# Shaping a minibinder for an ATP-binding protein

The target, an ATP-binding protein from the Bacteroidota/Chlorobiota group: MSSKNKVNDKVKNPKSDYPELRVKSSTENLVRIREFVNNSARKFGISEEIVGSLVLAVDEASSNIIRHAYKNQPDGEITVVLFVEDNQCTIVLTDHGVGFNPDQVRTPDMVAYLKEKKRGGLGIHLMKKLMDEVDYHSVTGEYNKLVLRKKIA

The starting minibinder, 69 residues long: SARVERIIEEAYEAGKRKFEKNRSIKSVSQVMDAMYDVVAEKEGLTSKEIFEIILQASLKFSKYYTENQ

Co-folded model of the target and the binder:
Amino acid sequence: MSSKNKVNDKVKNPKSDYPELRVKSSTENLVRIREFVNNSARKFGISEEIVGSLVLAVDEASSNIIRHAYKNQPDGEITVVLFVEDNQCTIVLTDHGVGFNPDQVRTPDMVAYLKEKKRGGLGIHLMKKLMDEVDYHSVTGEYNKLVLRKKIA
Amino acid sequence: SARVERIIEEAYEAGKRKFEKNRSIKSVSQVMDAMYDVVAEKEGLTSKEIFEIILQASLKFSKYYTENQ
Repeated sequence: MSSKNKVNDKVKNPKSDYPELRVKSSTENLVRIREFVNNSARKFGISEEIVGSLVLAVDEASSNIIRHAYKNQPDGEITVVLFVEDNQCTIVLTDHGVGFNPDQVRTPDMVAYLKEKKRGGLGIHLMKKLMDEVDYHSVTGEYNKLVLRKKIA
Repeated sequence: SARVERIIEEAYEAGKRKFEKNRSIKSVSQVMDAMYDVVAEKEGLTSKEIFEIILQASLKFSKYYTENQ
């Protein structure tokens, strides 16, 4: 098990038989999250186009967890689970930081948005566009779960 | 449209160039400002077209970036 900025622990019990990744909330671990989603989705036979959407959505979701839930502190934990059921891929990202419900983020007027010289990330809006379902569950003082679902027909 | 497709390619190339100049970039969101700059210089685009351009350029860059990690 790596002890530095990473938790490289393949804990399969008690959660499920599904693939799981646990990493610290350092931006250098984003590549591990992307690779995990890419490789896990491909092992389920998901098409390259859908895999691309899943990877981009997860990249935006995990970046937002680091930035907003953990305030860019690298010592938080992010758990990523991916599974396929009923022709639908589900990805669950779990954190223990400050809650941030993506449903409360309005889609901006893009013309006005681009006129701002220093623009914030558009990532939550991309994530919501790429996924068929985005659900957020928060238990104050315990955890936040972001559930991303996409049909893989 | 051919115009929208050309702008998607330009935005993608701007993101790719930013990454190639700074390999310490860790996420797609860190190259998106380069894409925004490309799109901001274009006139006559609707909000829907602008969002579509950023979405498609980001998908294209995300694939490139994942393959070049």

The target site combines helical surfaces, bearing Leu56, Met110, Leu122 and Leu126, with a loop around Arg119. Charged target residues, including Arg34, Glu48, Asp59 and Glu60, also line it. The binder approaches mainly with its second and third helices.

None of these binders has been made or assayed; all structures and outcomes are computed. Each design is compared with the working design, the best so far, and replacements are carried forward only where stated. Residues belong to the binder unless marked as the target's.

## The second helix and the loop before it

Does binding drop with histidine in place of Val28? No, it is predicted to hold steady. On the second helix, histidine preserves valine's contact with target Leu56 and its backbone hydrogen bond to target Asp59. An added hydrogen bond to target Glu60 brings no evident benefit.

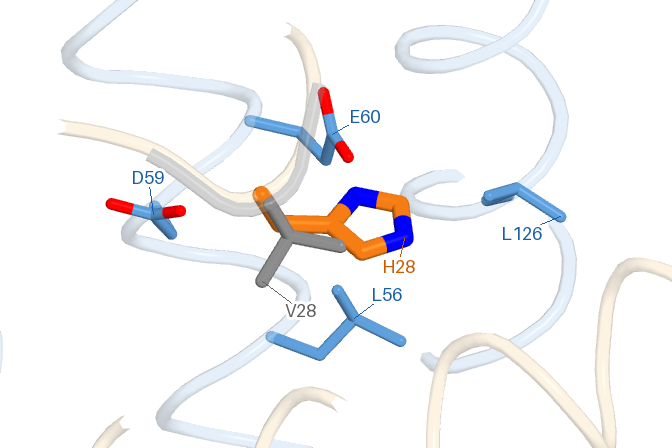
Histidine (orange) in place of Val28 (gray), with target Leu56, Asp59 and Glu60 (blue). These views use one predicted model apiece and draw its polar contacts as dashes; the description keeps to bonds found in a majority of the models.

Which binds more strongly, the working design or one with glutamine in place of Lys26? The working design, by a wide predicted margin. This loop position still touches target Thr27 and bonds through its backbone to target Arg34, and glutamine even adds a hydrogen bond to that threonine. Packing shifts elsewhere, but the contacts do not explain so large a loss.

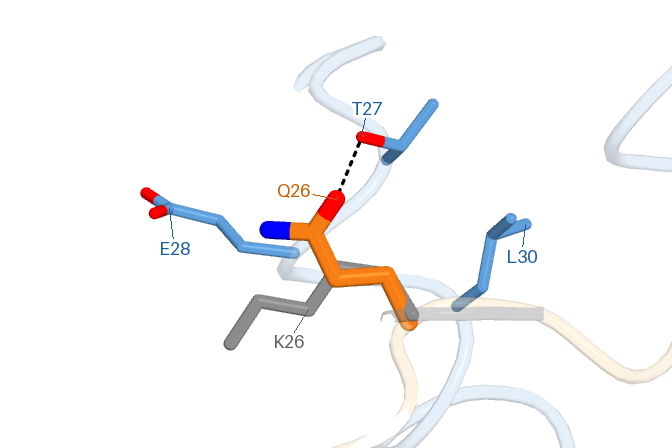
Glutamine in place of Lys26, with target Thr27, Glu28 and Leu30.

## The third helix and the loops

Would serine in place of Phe51, with methionine in place of Lys63, hurt binding? Yes, predicted binding suffers greatly. On the third helix, Phe51 nestles among target Met110, Leu122, His125, Leu126 and Lys129, whereas little serine only hydrogen-bonds to the histidine. Further along, methionine forfeits the salt bridge to target Glu48. Either loss could matter.

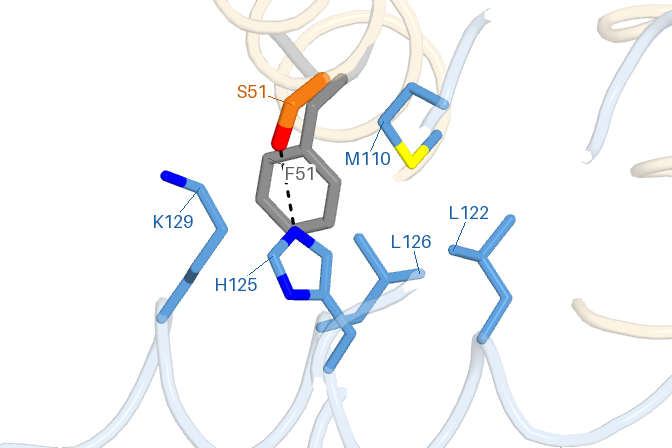
Serine in place of Phe51, with target Met110, His125 and Leu126.

Does binding survive isoleucine in place of Lys26 and arginine in place of Glu67 intact? No, it is predicted to weaken sharply. Arginine turns a like-charge pairing with target Glu48 into a salt bridge. However, isoleucine leaves target Thr27, and the third helix loses packing against target Met110 and Leu56, which may outweigh the better charge match.

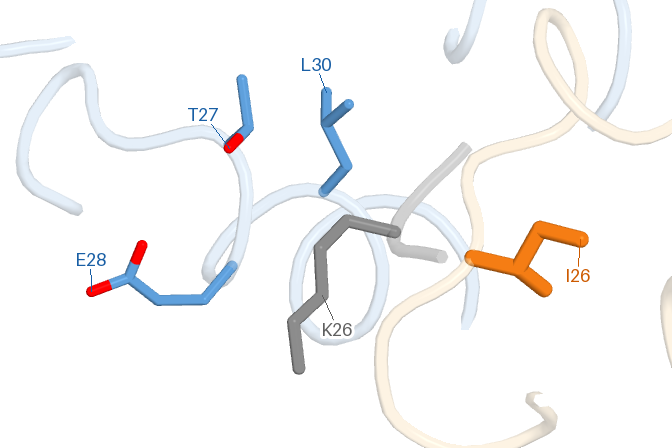
Isoleucine in place of Lys26, with target Thr27 and Glu28.

Is binding better or worse with arginine in place of Lys26 and leucine in place of Phe51? Worse, by prediction. Arginine preserves lysine's charge and contacts, while leucine reaches only target Met110 among the ring's former partners. Suspicion therefore falls on leucine, though this pair alone cannot settle it.

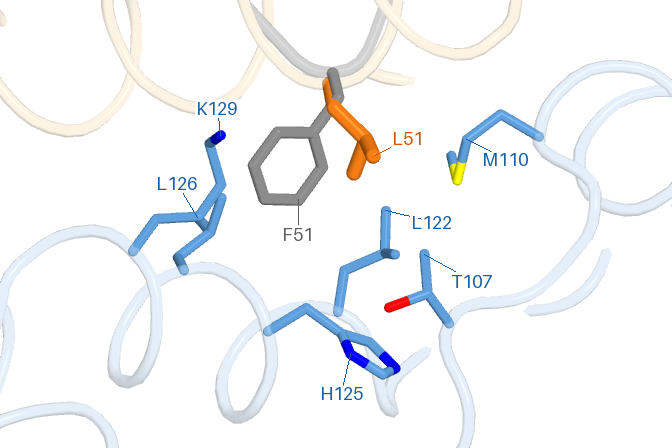
Leucine in place of Phe51, with target Met110, Leu122 and His125.

Glutamines in place of Glu49 and Ser62 would impair recognition: true? True, modelled recognition is impaired. Position 49 has no lasting target contact either way, and Gln62 keeps serine's contact with target Leu56 while adding target Val55. These contacts leave the decline unexplained.

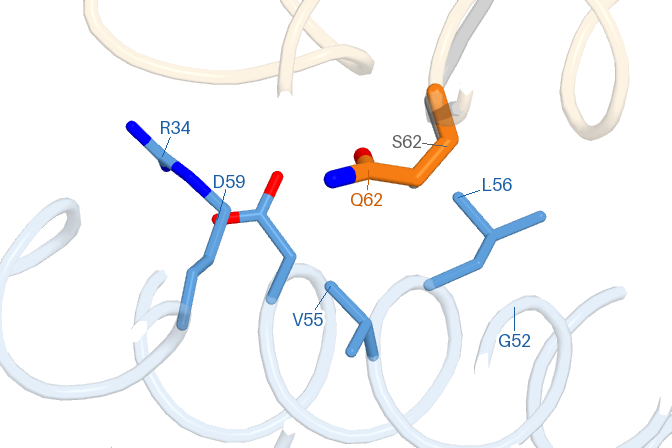
Glutamine in place of Ser62, with target Val55 and Leu56.

Does binding drop with isoleucine in place of Lys26 and glycine in place of Ser47? Yes, it is predicted to drop. Isoleucine again leaves target Thr27. Ser47, early in the third helix, hydrogen-bonds to target Asp109 and the backbone of target Met110 and Val111. Glycine has no hydroxyl and only grazes that spot, so both replacements may contribute.

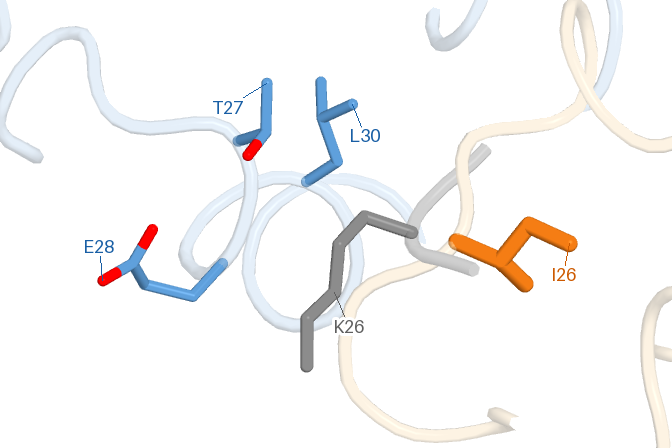
Isoleucine in place of Lys26, beside target Thr27, Glu28 and Leu30.

Which is stronger, the working design or one with serine in place of Lys26 and methionine in place of Leu59? The working design is expected to bind more strongly. Serine retains the loop's contacts but removes a positive charge. Methionine keeps leucine's contact with target Leu130 but misses target Leu56. The effects cannot be separated here.

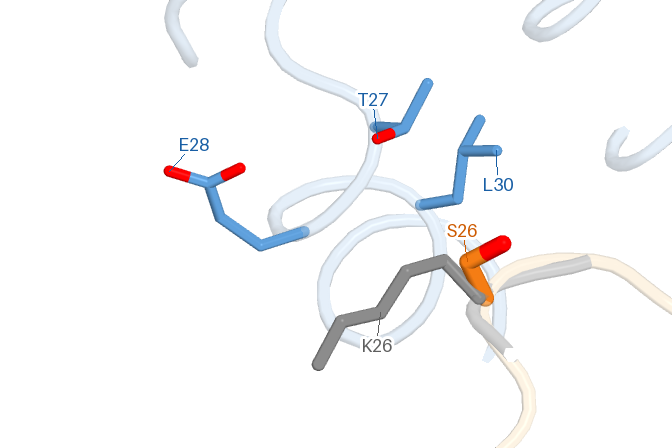
Serine in place of Lys26, with target Thr27 and Glu28.

Would phenylalanine in place of Ser47 hurt binding? Yes, computed binding suffers badly. The ring touches target Met110 but makes none of serine's hydrogen bonds, and Phe51 loses its own contact with that methionine. Together with the glycine design, this suggests the spot suits a small hydrogen-bonding side chain.

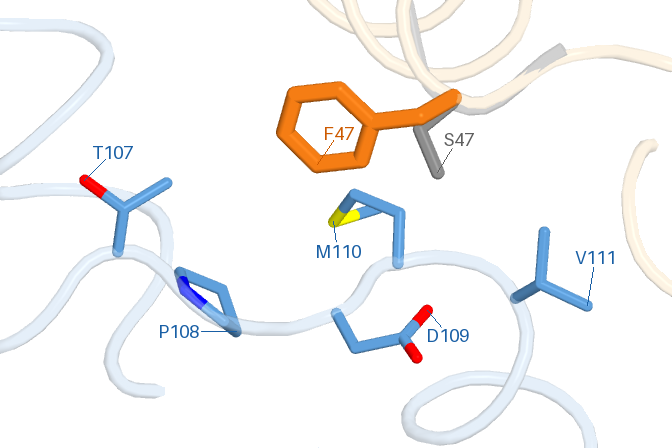
Phenylalanine in place of Ser47, with target Asp109, Met110 and Val111.

Does binding stay intact with only leucine in place of Phe51? No, it is predicted to weaken. Contact with target Met110 remains, but target Leu122, His125, Leu126 and Lys129 are out of reach. With the replacement isolated, hydrophobicity alone looks insufficient: the pocket seems to need the ring's breadth.

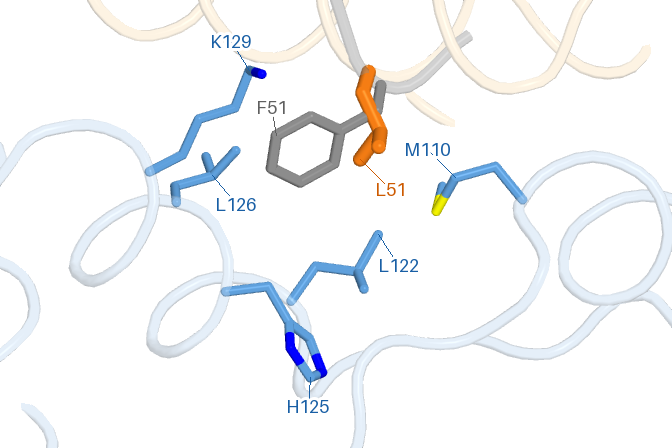
Leucine in place of Phe51, among target Met110, Leu122, His125, Leu126 and Lys129.

## Across both contact helices

Is binding better or worse with lysine in place of Val28 and arginine in place of Gln69? The prediction is worse. Lysine forms salt bridges with target Asp59 and Glu60 but gives up valine's packing and backbone bond. The terminal arginine abandons target Val31 and Arg34 to pair with target Glu35, and Lys26 loses its contacts too. The new charge pairs apparently fail to compensate.

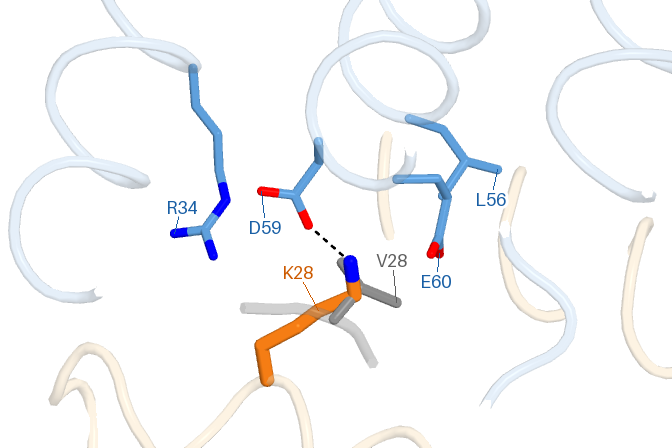
Lysine in place of Val28, with target Leu56, Asp59 and Glu60.

Isoleucine in place of Phe51 and leucine in place of Lys63 would impair recognition: true? True, and the predicted damage is large. Isoleucine touches only target Met110 and Lys129, while uncharged leucine loses the bridge to target Glu48. An underfilled pocket and a missing charge pair may both contribute.

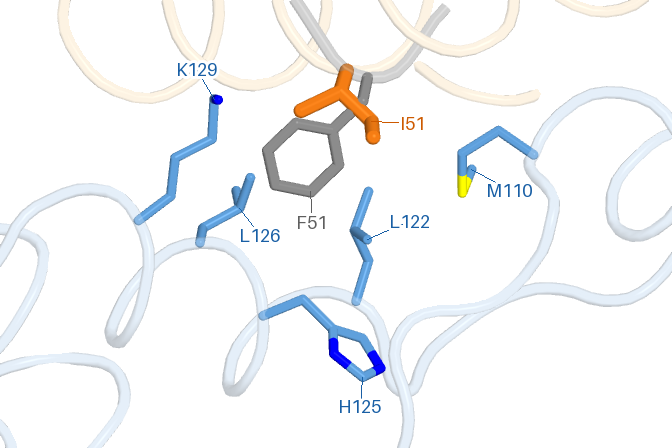
Isoleucine in place of Phe51, with target Met110, His125 and Lys129.

Does binding drop with arginine in place of Met32? No, predicted binding climbs. From the second helix, arginine lies against target Leu126 as methionine does and adds a salt bridge to target Glu60. Its long stem and charged tip probably let it gain a partner without sacrificing one. This becomes the working design.

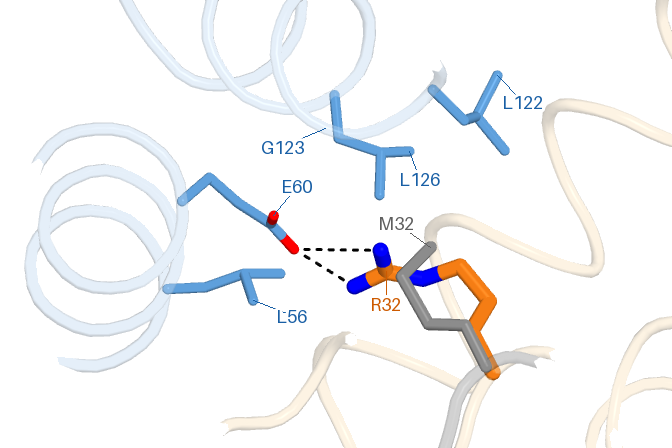
Arginine in place of Met32, with target Glu60 and Leu126.

Which binds more strongly, this working design or one with alanine in place of Val28? Neither; they are predicted to be about equal. Alanine loses contact with target Leu56 but keeps the backbone bond to target Asp59. Histidine also keeps that bond and lysine does not, so it may matter more than side-chain size. Val28 stays.

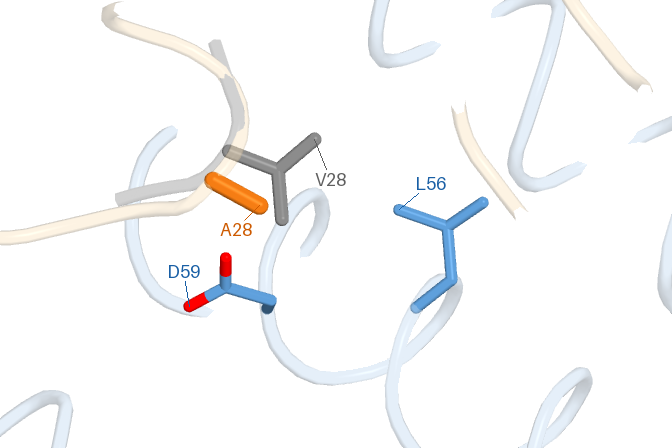
Alanine in place of Val28, with target Leu56 and Asp59.

## Around the target's Arg119 loop

Would tyrosine in place of Ala40, with phenylalanine in place of Tyr65, hurt binding? No, the pair is predicted to help. Ala40, on the second helix, merely brushes target Leu114. Tyrosine lies along target Lys117, Lys118 and Arg119, with backbone-mediated hydrogen bonds to both lysines. Phe65 still rests on target Arg34 but loses its hydrogen bond. Greater loop coverage is a plausible cause, though neither replacement is isolated. Both join Arg32 in the working design.

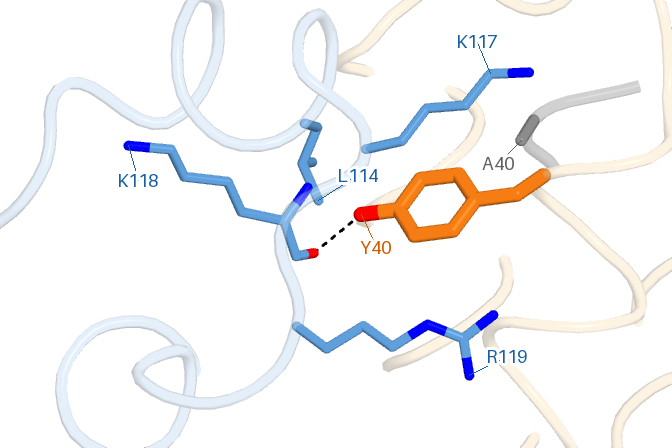
Tyrosine in place of Ala40, with target Lys117, Lys118 and Arg119.

Does binding survive leucine in place of Tyr36? Yes, essentially intact in the prediction. This second-helix position keeps target Leu122 and exchanges target Arg119 for target Tyr113 and Leu114. Asp33 loses its bonds to target Arg119, so new packing may offset lost polar contacts. Tyr36 stays.

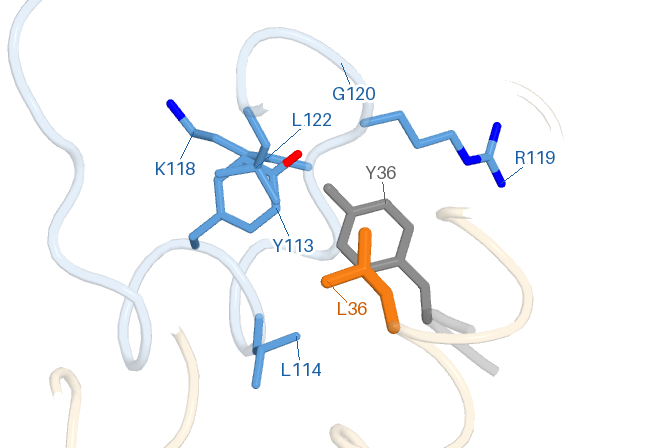
Leucine in place of Tyr36, with target Tyr113, Leu114, Arg119 and Leu122.

## The binder's loop and hydrophobic face

Is binding better or worse with glutamate in place of Lys26 and glutamine in place of Leu55? It is predicted to be far worse. In the working design, Lys26 forms a salt bridge with target Glu28, and Leu55 sits against target Leu126, Lys129 and Leu130. These contacts vanish as the binder shifts position. Charge repulsion and a polar group on an oily surface are both plausible causes.

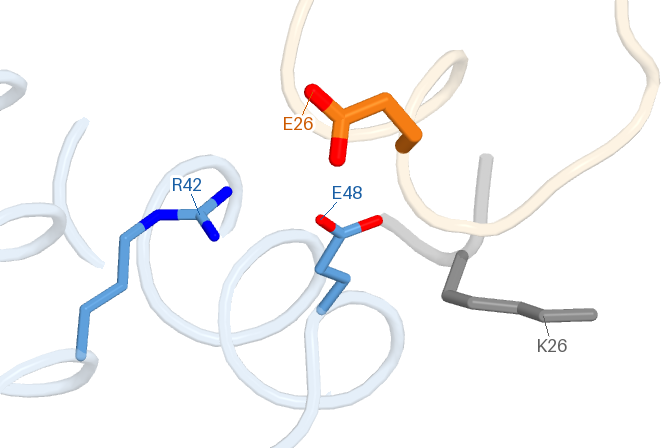
Glutamate in place of Lys26, with target Arg42 and Glu48 and the old binder overlaid on the new pose.

Isoleucine in place of Ser27 and asparagine in place of Phe51 would impair recognition: true? True, predicted recognition is severely impaired. Ser27 is a loop residue that only skims the target, while Phe51 fills its pocket. The new design cannot be placed reliably, so its contacts are unknown. Losing the ring fits earlier declines, but isoleucine may share the blame.

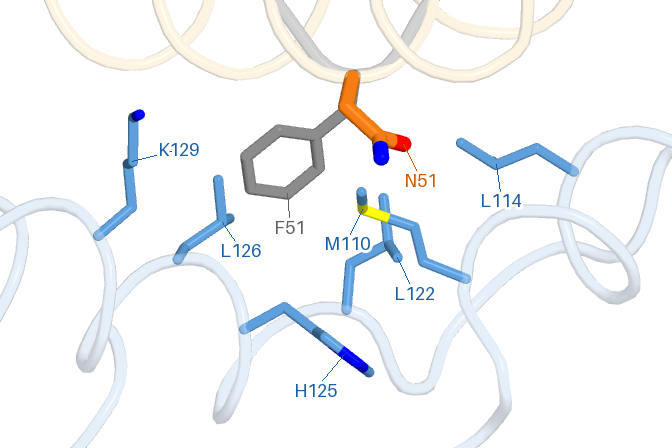
Asparagine in place of Phe51, overlaid on the earlier pose, with target Met110, Leu122 and Leu126.

## The whole interface

The best design carries Arg32, Tyr40 and Phe65, has a confidently modelled interface, and is predicted to bind far better than the start: SARVERIIEEAYEAGKRKFEKNRSIKSVSQVRDAMYDVVYEKEGLTSKEIFEIILQASLKFSKYFTENQ

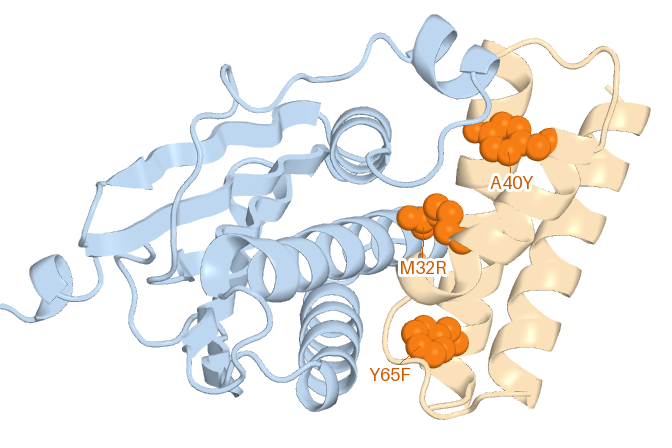
The final complex, with the target pale blue, the binder pale orange and changed side chains as orange spheres.

The predictions favor a hydrophobic face on the third helix: an aromatic ring at 51 in the pocket by target Met110 and Leu126, and probably leucines at 55 and 59. Around it, they favor a small hydrogen-bonding residue at 47, a positive charge at 26 and perhaps 63, and arginine at 32 facing target Glu60. Tyrosine at 40, against the target's loop, is favored together with phenylalanine at 65.

Position 36 accepts tyrosine or leucine, and 28 tolerates the replacements that keep its backbone bond. The predictions argue against smaller or polar residues at 51, bulk at 47, neutral or acidic residues at 26, and salt bridges gained at the expense of existing packing and backbone bonds.